Student: The target is the serine/threonine-protein kinase RsbW from Rhodobacterales.

Its sequence: MPIVLEMQPSLDRIDPLVLSLKKEFENLLSEEKLGSMEIALAEALANAVTHGTSAGQSEPIRVTASDSAAGVTVEIVDAGKQVPRELYENVAALEDVDPLAENGRGLPLIRFLTDDLVFEHRDGQNRLQLLFARDPSA

The starting minibinder: SRYLAEAERLLAEAEKSKDPKEQERLLKEGAEALRELIKEPPFAQNAELRYLALYFAIMLPVLLKKPDGKNYKKLIELFRRTVEAAQEVARQN

Computed backbone of the complex, before any changes:
Amino acid sequence: MPIVLEMQPSLDRIDPLVLSLKKEFENLLSEEKLGSMEIALAEALANAVTHGTSAGQSEPIRVTASDSAAGVTVEIVDAGKQVPRELYENVAALEDVDPLAENGRGLPLIRFLTDDLVFEHRDGQNRLQLLFARDPSA
Amino acid sequence: SRYLAEAERLLAEAEKSKDPKEQERLLKEGAEALRELIKEPPFAQNAELRYLALYFAIMLPVLLKKPDGKNYKKLIELFRRTVEAAQEVARQN
Repeated sequence: MPIVLEMQPSLDRIDPLVLSLKKEFENLLSEEKLGSMEIALAEALANAVTHGTSAGQSEPIRVTASDSAAGVTVEIVDAGKQVPRELYENVAALEDVDPLAENGRGLPLIRFLTDDLVFEHRDGQNRLQLLFARDPSA
Repeated sequence: SRYLAEAERLLAEAEKSKDPKEQERLLKEGAEALRELIKEPPFAQNAELRYLALYFAIMLPVLLKKPDGKNYKKLIELFRRTVEAAQEVARQN
């Protein structure tokens, strides 16, 4: 049952949206996975806000979430600048990231916290899809 | 903010400590204080601080799996850098 949400590209809109998604899926995911989802989504939405702000865009960020036997899938779409191709094809291990780097550090953190990550830039939009797998024994 | 003051105290103790168990406890408490700090304005609205606090909290258990003097020094330095970012946010607001 997909959920479609939109938010204005502002940092103060992130926490309310993330909280609503956590509440929606709290019965499908372990506490550990809900915590990972909270952090990964907050970082991904912060990146989406930054992408739009840098490009002078004010278009809403679209978030689509759905559940399946595999877990929860969340897609985040923003109208920001294209990210260099090699960054999303070769996501660095989080331990190899310089946390003080200005660019290229967000995807490694998000990848560390998710079970799958697909990122592409298409039709002037950044599309990030994240999987948070449910516990097999649940 | 009480969480900034707590993080500053914990950092000072971590930098003085020579006991690995105490350093680990202080680092864990520091990560929690910083995680709470970034929920409060104006800290919540600073993307750099939020990233550093989350990075510290996430990387702490990874680096502690293979602890040695270099890992503790690296974690304490990350803690210091994160506190410094928080102090800068406080100065500007």

Tutor: Every structure and binding outcome here is a computed prediction, not a laboratory measurement.

Student: What does M59K do? The binder's Met59 rests against target Leu94 and Glu95.

Tutor: It is predicted to impair binding, so the starting sequence remains the working design. The mutant has no reliable placement on the target. Lysine could in principle pair with Glu95, but Leu94 probably favors a nonpolar neighbor.

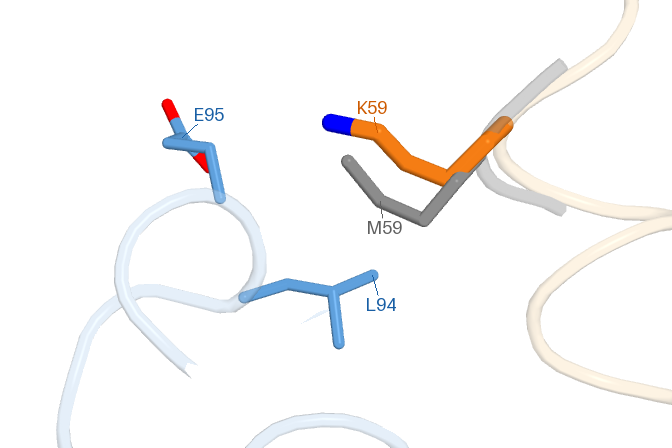
M59K beside target Leu94 and Glu95, with the old side chain gray, the new one orange and target residues blue. Here and below, any dashes link polar atoms that lie close in one sampled model; the description keeps to bonds found in a majority of the models.

Student: And R35E? Arg35, in binder helix 2, only grazes target Ile39.

Tutor: Computed binding goes up sharply, and this becomes the working design. Glu35 makes no lasting contact, but the binder repositions. Its Lys39 and Arg50 form salt bridges with target Glu31 and Asp15, respectively, and its Ala47 also meets Asp15. Binder Glu48 loses its bridge to target Arg105, while binder Tyr51 leaves target Pro99 and the Arg105 backbone. The charge reversal may favor this arrangement indirectly.

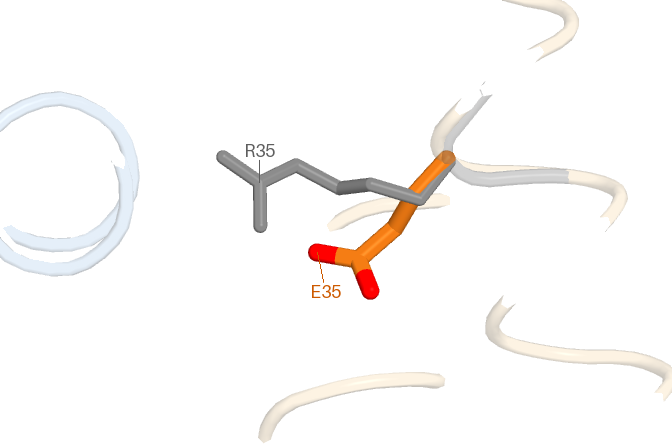
R35E, with the old binder overlaid on the new pose and no target residue near enough to draw.

Student: What about K74P? In helix 4, binder Lys74 pairs with target Asp98 and touches Pro99 and Leu100.

Tutor: It comes out far behind the working design in the prediction. Pro74 holds no steady contact, and the binder shifts, losing the bridges to target Glu31 and Asp15 and regaining its starting links to Arg105. Proline removes a charge suited to this target loop and may also distort the helix.

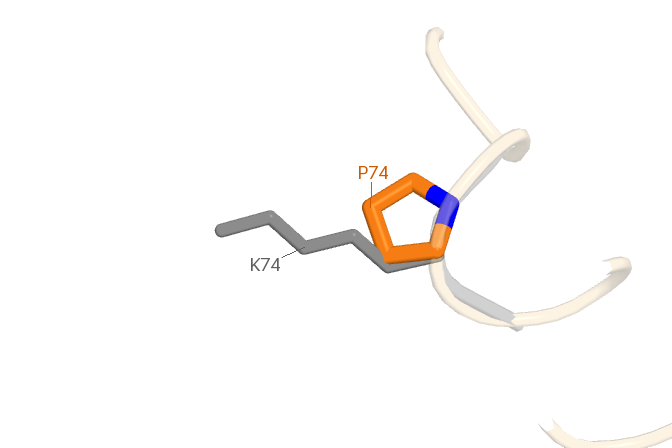
K74P, with no target residue within drawing range.

Student: How does D68E fare? Asp68 sits in a binder loop, without a consistent target partner.

Tutor: The mutant is a much poorer predicted binder. Glu68 has no partner either, yet the same exchange occurs: the bridges to target Glu31 and Asp15 give way to starting contacts. Nothing at position 68 explains that directly.

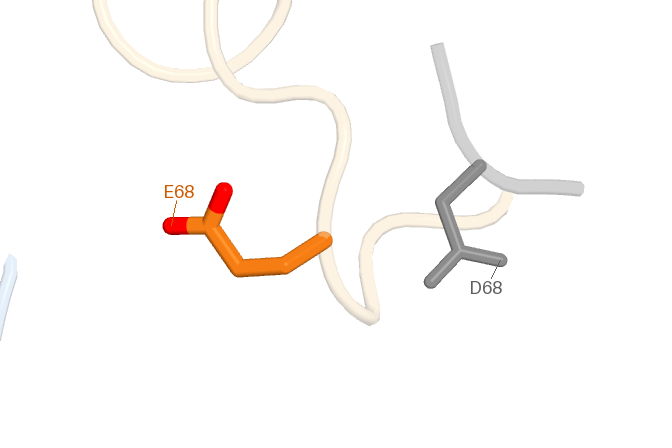
D68E, with no target residue close enough to show.

Student: What happens with I58W? Ile58, in binder helix 3, nestles against target Ile39, Phe112 and Leu113.

Tutor: Computed binding goes down steeply, and no trustworthy pose emerges. This hydrophobic patch probably accommodates a compact branched side chain but lacks room for tryptophan's double ring.

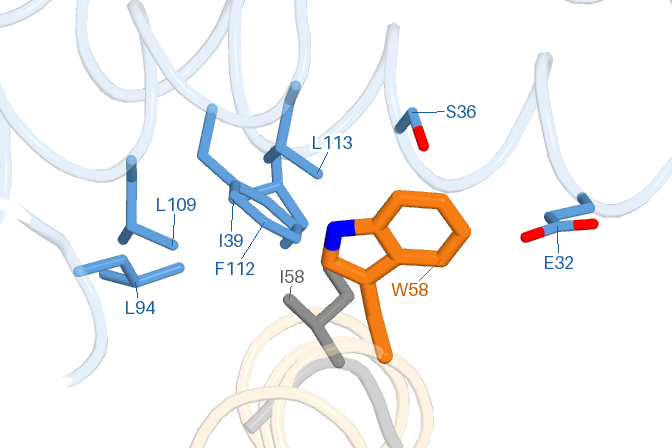
I58W among target residues including Ile39, Phe112 and Leu113.

Student: And L63R? Binder Leu63, further along that helix, leans on target Pro99.

Tutor: That is predicted to impair binding greatly. Arg63 touches target Glu95 and hydrogen-bonds to its backbone, but the binder moves, losing contacts with target Glu31, Asp15 and Leu19. The new bond apparently cannot make up for that displacement and the loss of leucine's nonpolar fit against proline.

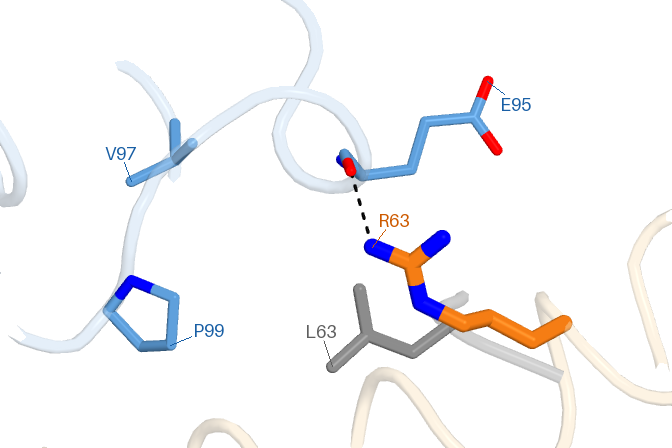
L63R with target Glu95, Val97 and Pro99.

Student: What about L54Q? Binder Leu54, also in helix 3, lies against target Gly35, Glu38 and Ile39.

Tutor: Predicted binding is essentially unchanged, so the working design keeps leucine. Gln54 still touches Ile39 and hydrogen-bonds to Glu38, while binder Met59 reaches target Pro99. The site mixes nonpolar and acidic surface, so the bond may offset the lost packing.

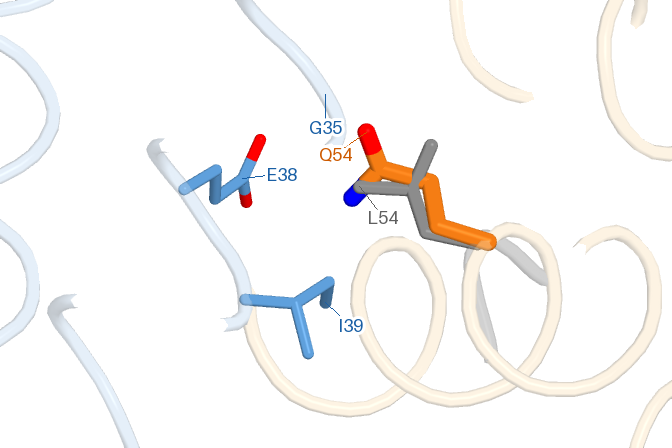
L54Q beside target Gly35, Glu38 and Ile39.

Student: And L54H, replacing that same leucine?

Tutor: This one falls far behind in the prediction. His54 touches target Ile39 and hydrogen-bonds to Glu43. The pose shifts, with binder Lys39 switching from target Glu31 to Glu38. A rigid ring may fit poorly where the more flexible leucine and glutamine both settle.

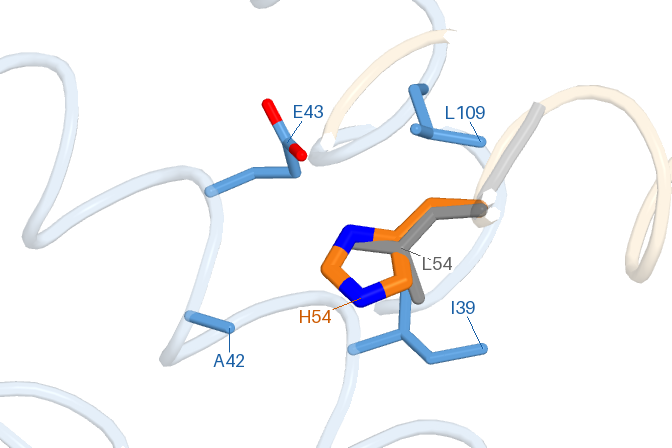
L54H with target Ile39, Ala42, Glu43 and Leu109.

Student: What does Y51F do? Binder Tyr51, in helix 3, contacts target Ile39 and Glu43, hydrogen-bonding to the latter.

Tutor: Computed binding drops heavily, and the mutant cannot be placed with confidence. Phenylalanine lacks only the hydroxyl, which suggests that the bond to Glu43 helps anchor the binder.

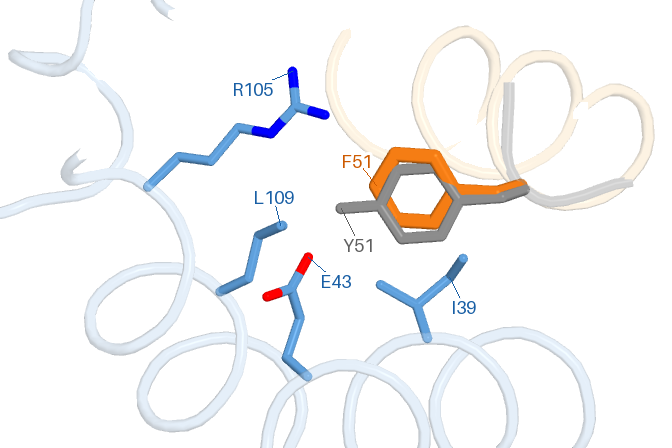
Y51F with target Ile39, Glu43, Arg105 and Leu109.

Student: How about Y55Q? One turn along, binder Tyr55 touches target Pro99, Arg105 and Leu109, and hydrogen-bonds to the Pro99 backbone.

Tutor: It makes a far poorer predicted binder. Gln55 keeps the backbone bond and adds one to Arg105, but the ring's packing is gone. Hydrogen bonds alone seem insufficient here.

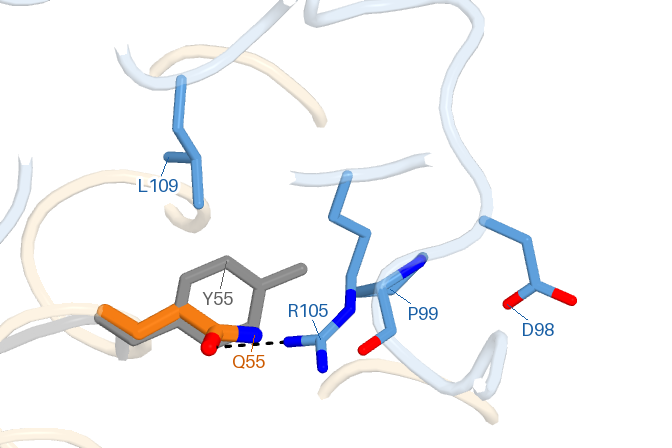
Y55Q near target Asp98, Pro99, Arg105 and Leu109.

Student: And L78Y? Leu78, in binder helix 4, just brushes target Leu100.

Tutor: The substitution is predicted to impair binding severely. Tyr78 meets Leu100 more fully, but binder Arg50 loses target Leu19, binder Tyr55 loses its backbone bond, and binder Lys66 loses its salt bridge to target Asp96. The added bulk may unsettle the wider interface.

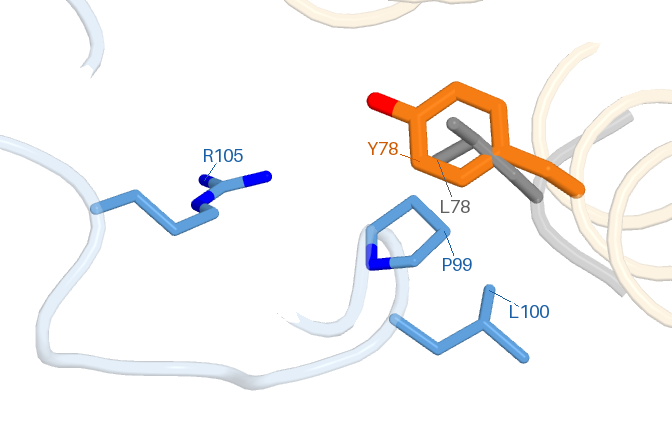
L78Y beside target Pro99, Leu100 and Arg105.

Student: What of R81K? Binder Arg81, in the same helix, rests on target Leu100.

Tutor: Computed binding goes down a long way. Lys81 keeps both the charge and the contact, yet binder Lys66 loses target Glu95 and Asp96, and binder Lys74 loses Leu100. Why so mild a substitution spreads this far is unclear.

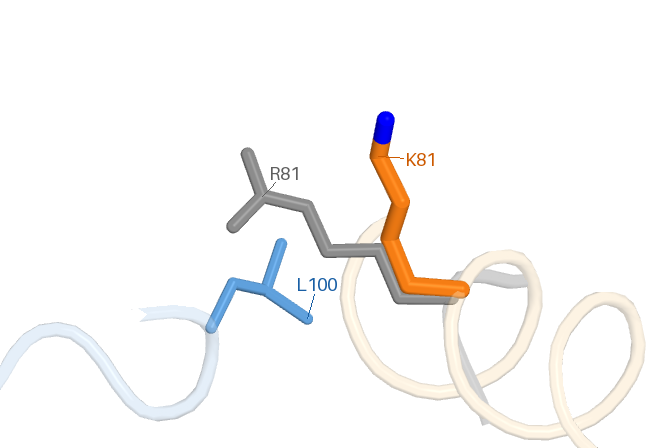
R81K next to target Leu100.

Student: What about L78F, back at the binder leucine that skims target Leu100?

Tutor: It comes out behind in the prediction, though by less than tyrosine. Phe78 settles against Leu100 and binder Lys74 gains packing with target Asp98, but binder Arg50 again loses target Leu19. Both rings may be too bulky for this position.

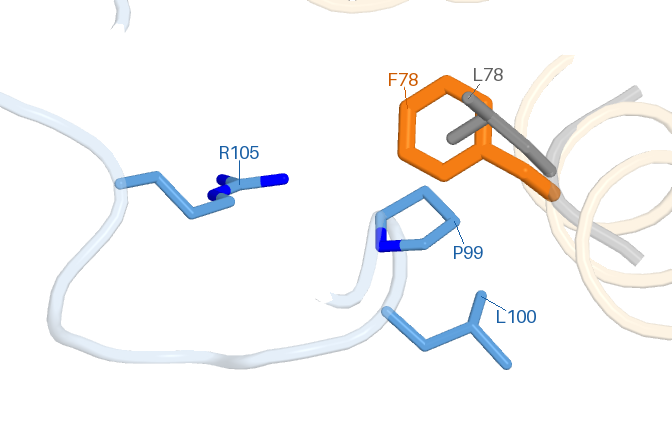
L78F with target Pro99, Leu100 and Arg105.

Student: And Y55W, replacing the binder tyrosine against target Pro99, Arg105 and Leu109?

Tutor: The mutant is a much poorer predicted binder. Trp55 retains those partners and the backbone bond, and even reaches target Leu94, so the contacts do not explain the loss. Together with glutamine, it suggests that tyrosine's particular size and shape matter.

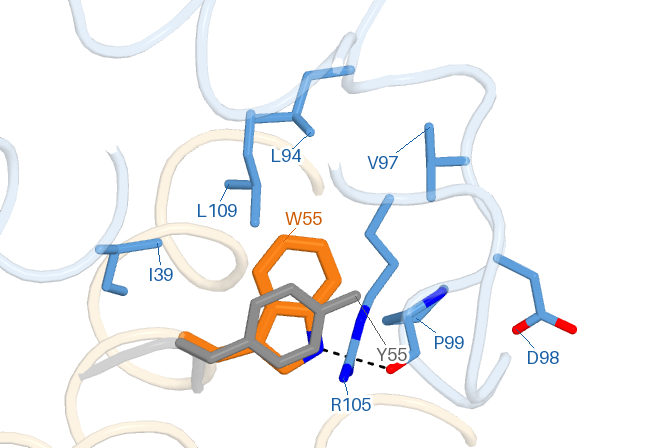
Y55W among target residues including Leu94, Pro99, Arg105 and Leu109.

Student: What does R81P do to the binder arginine lying on target Leu100?

Tutor: It is predicted to improve binding and joins R35E in the working design. Pro81 has no persistent target contact. Binder Lys66 gains a hydrogen bond to the backbone of target Glu95, while binder Arg50 comes near the like-charged target Lys22. Proline may adjust helix 4 favorably, but the contacts leave its advantage over arginine and lysine uncertain.

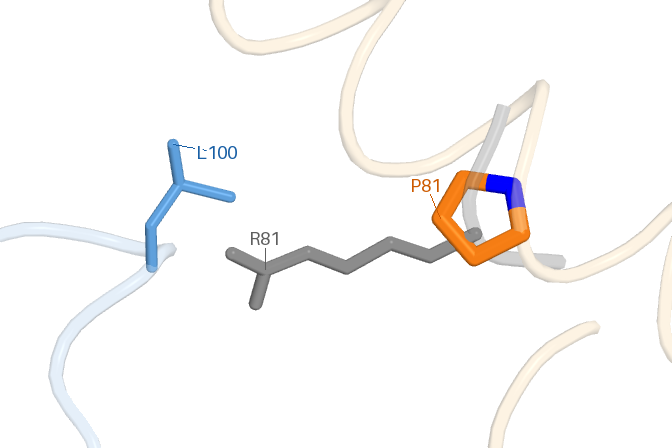
R81P near target Leu100.

Student: And A7L? Ala7, in binder helix 1, has no regular contact with the target.

Tutor: Computed binding falls well below that of the new working design. Leu7 stays out of the interface too. Binder Leu78 gains target Pro99, while binder Lys66 loses its bridge to target Asp96. The larger side chain might disturb the binder's own packing, though no direct contact accounts for the result.

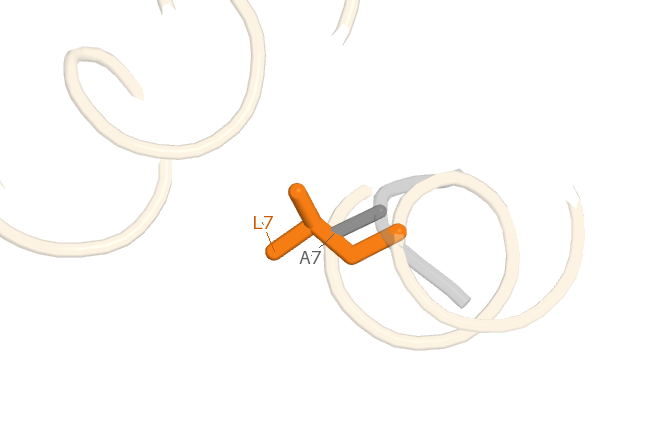
A7L, with no target residue near enough to appear.

Student: Which design is best overall?

Tutor: R35E+R81P, which is far ahead of the start in the prediction and has a confidently modelled interface.

Its sequence: SRYLAEAERLLAEAEKSKDPKEQERLLKEGAEALEELIKEPPFAQNAELRYLALYFAIMLPVLLKKPDGKNYKKLIELFRPTVEAAQEVARQN

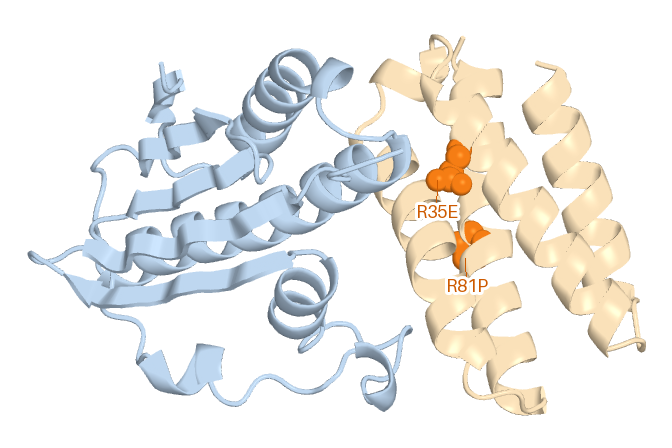
The whole final complex, with the target pale blue, the binder pale orange and the R35E+R81P side chains as orange spheres.

Student: So what does this target want from a binder?

Tutor: The predictions favor an interface carried by binder helix 3. Compact, hydrophobic Ile58 meets target Ile39, Phe112 and Leu113, while nonpolar Met59, Val62 and Leu63 cover target Leu94 and Pro99. Tyrosine is preferred at binder position 51, bonding to target Glu43, and at 55, combining ring packing with a bond to the backbone of target Pro99. Position 54 accepts leucine or glutamine.

Around that core, they favor positive binder side chains facing target acids: Lys39 with Glu31, Arg50 with Asp15 and Glu38, and Lys66 with Asp96. Binder Glu35 and Pro81 appear to help indirectly.

In the binder, they disfavor positive charge at 59 or 63, histidine at 54, tryptophan at 55 or 58, aromatic rings at 78 and proline at 74. Even modest-looking substitutions such as D68E, R81K and A7L can cost a great deal of predicted binding.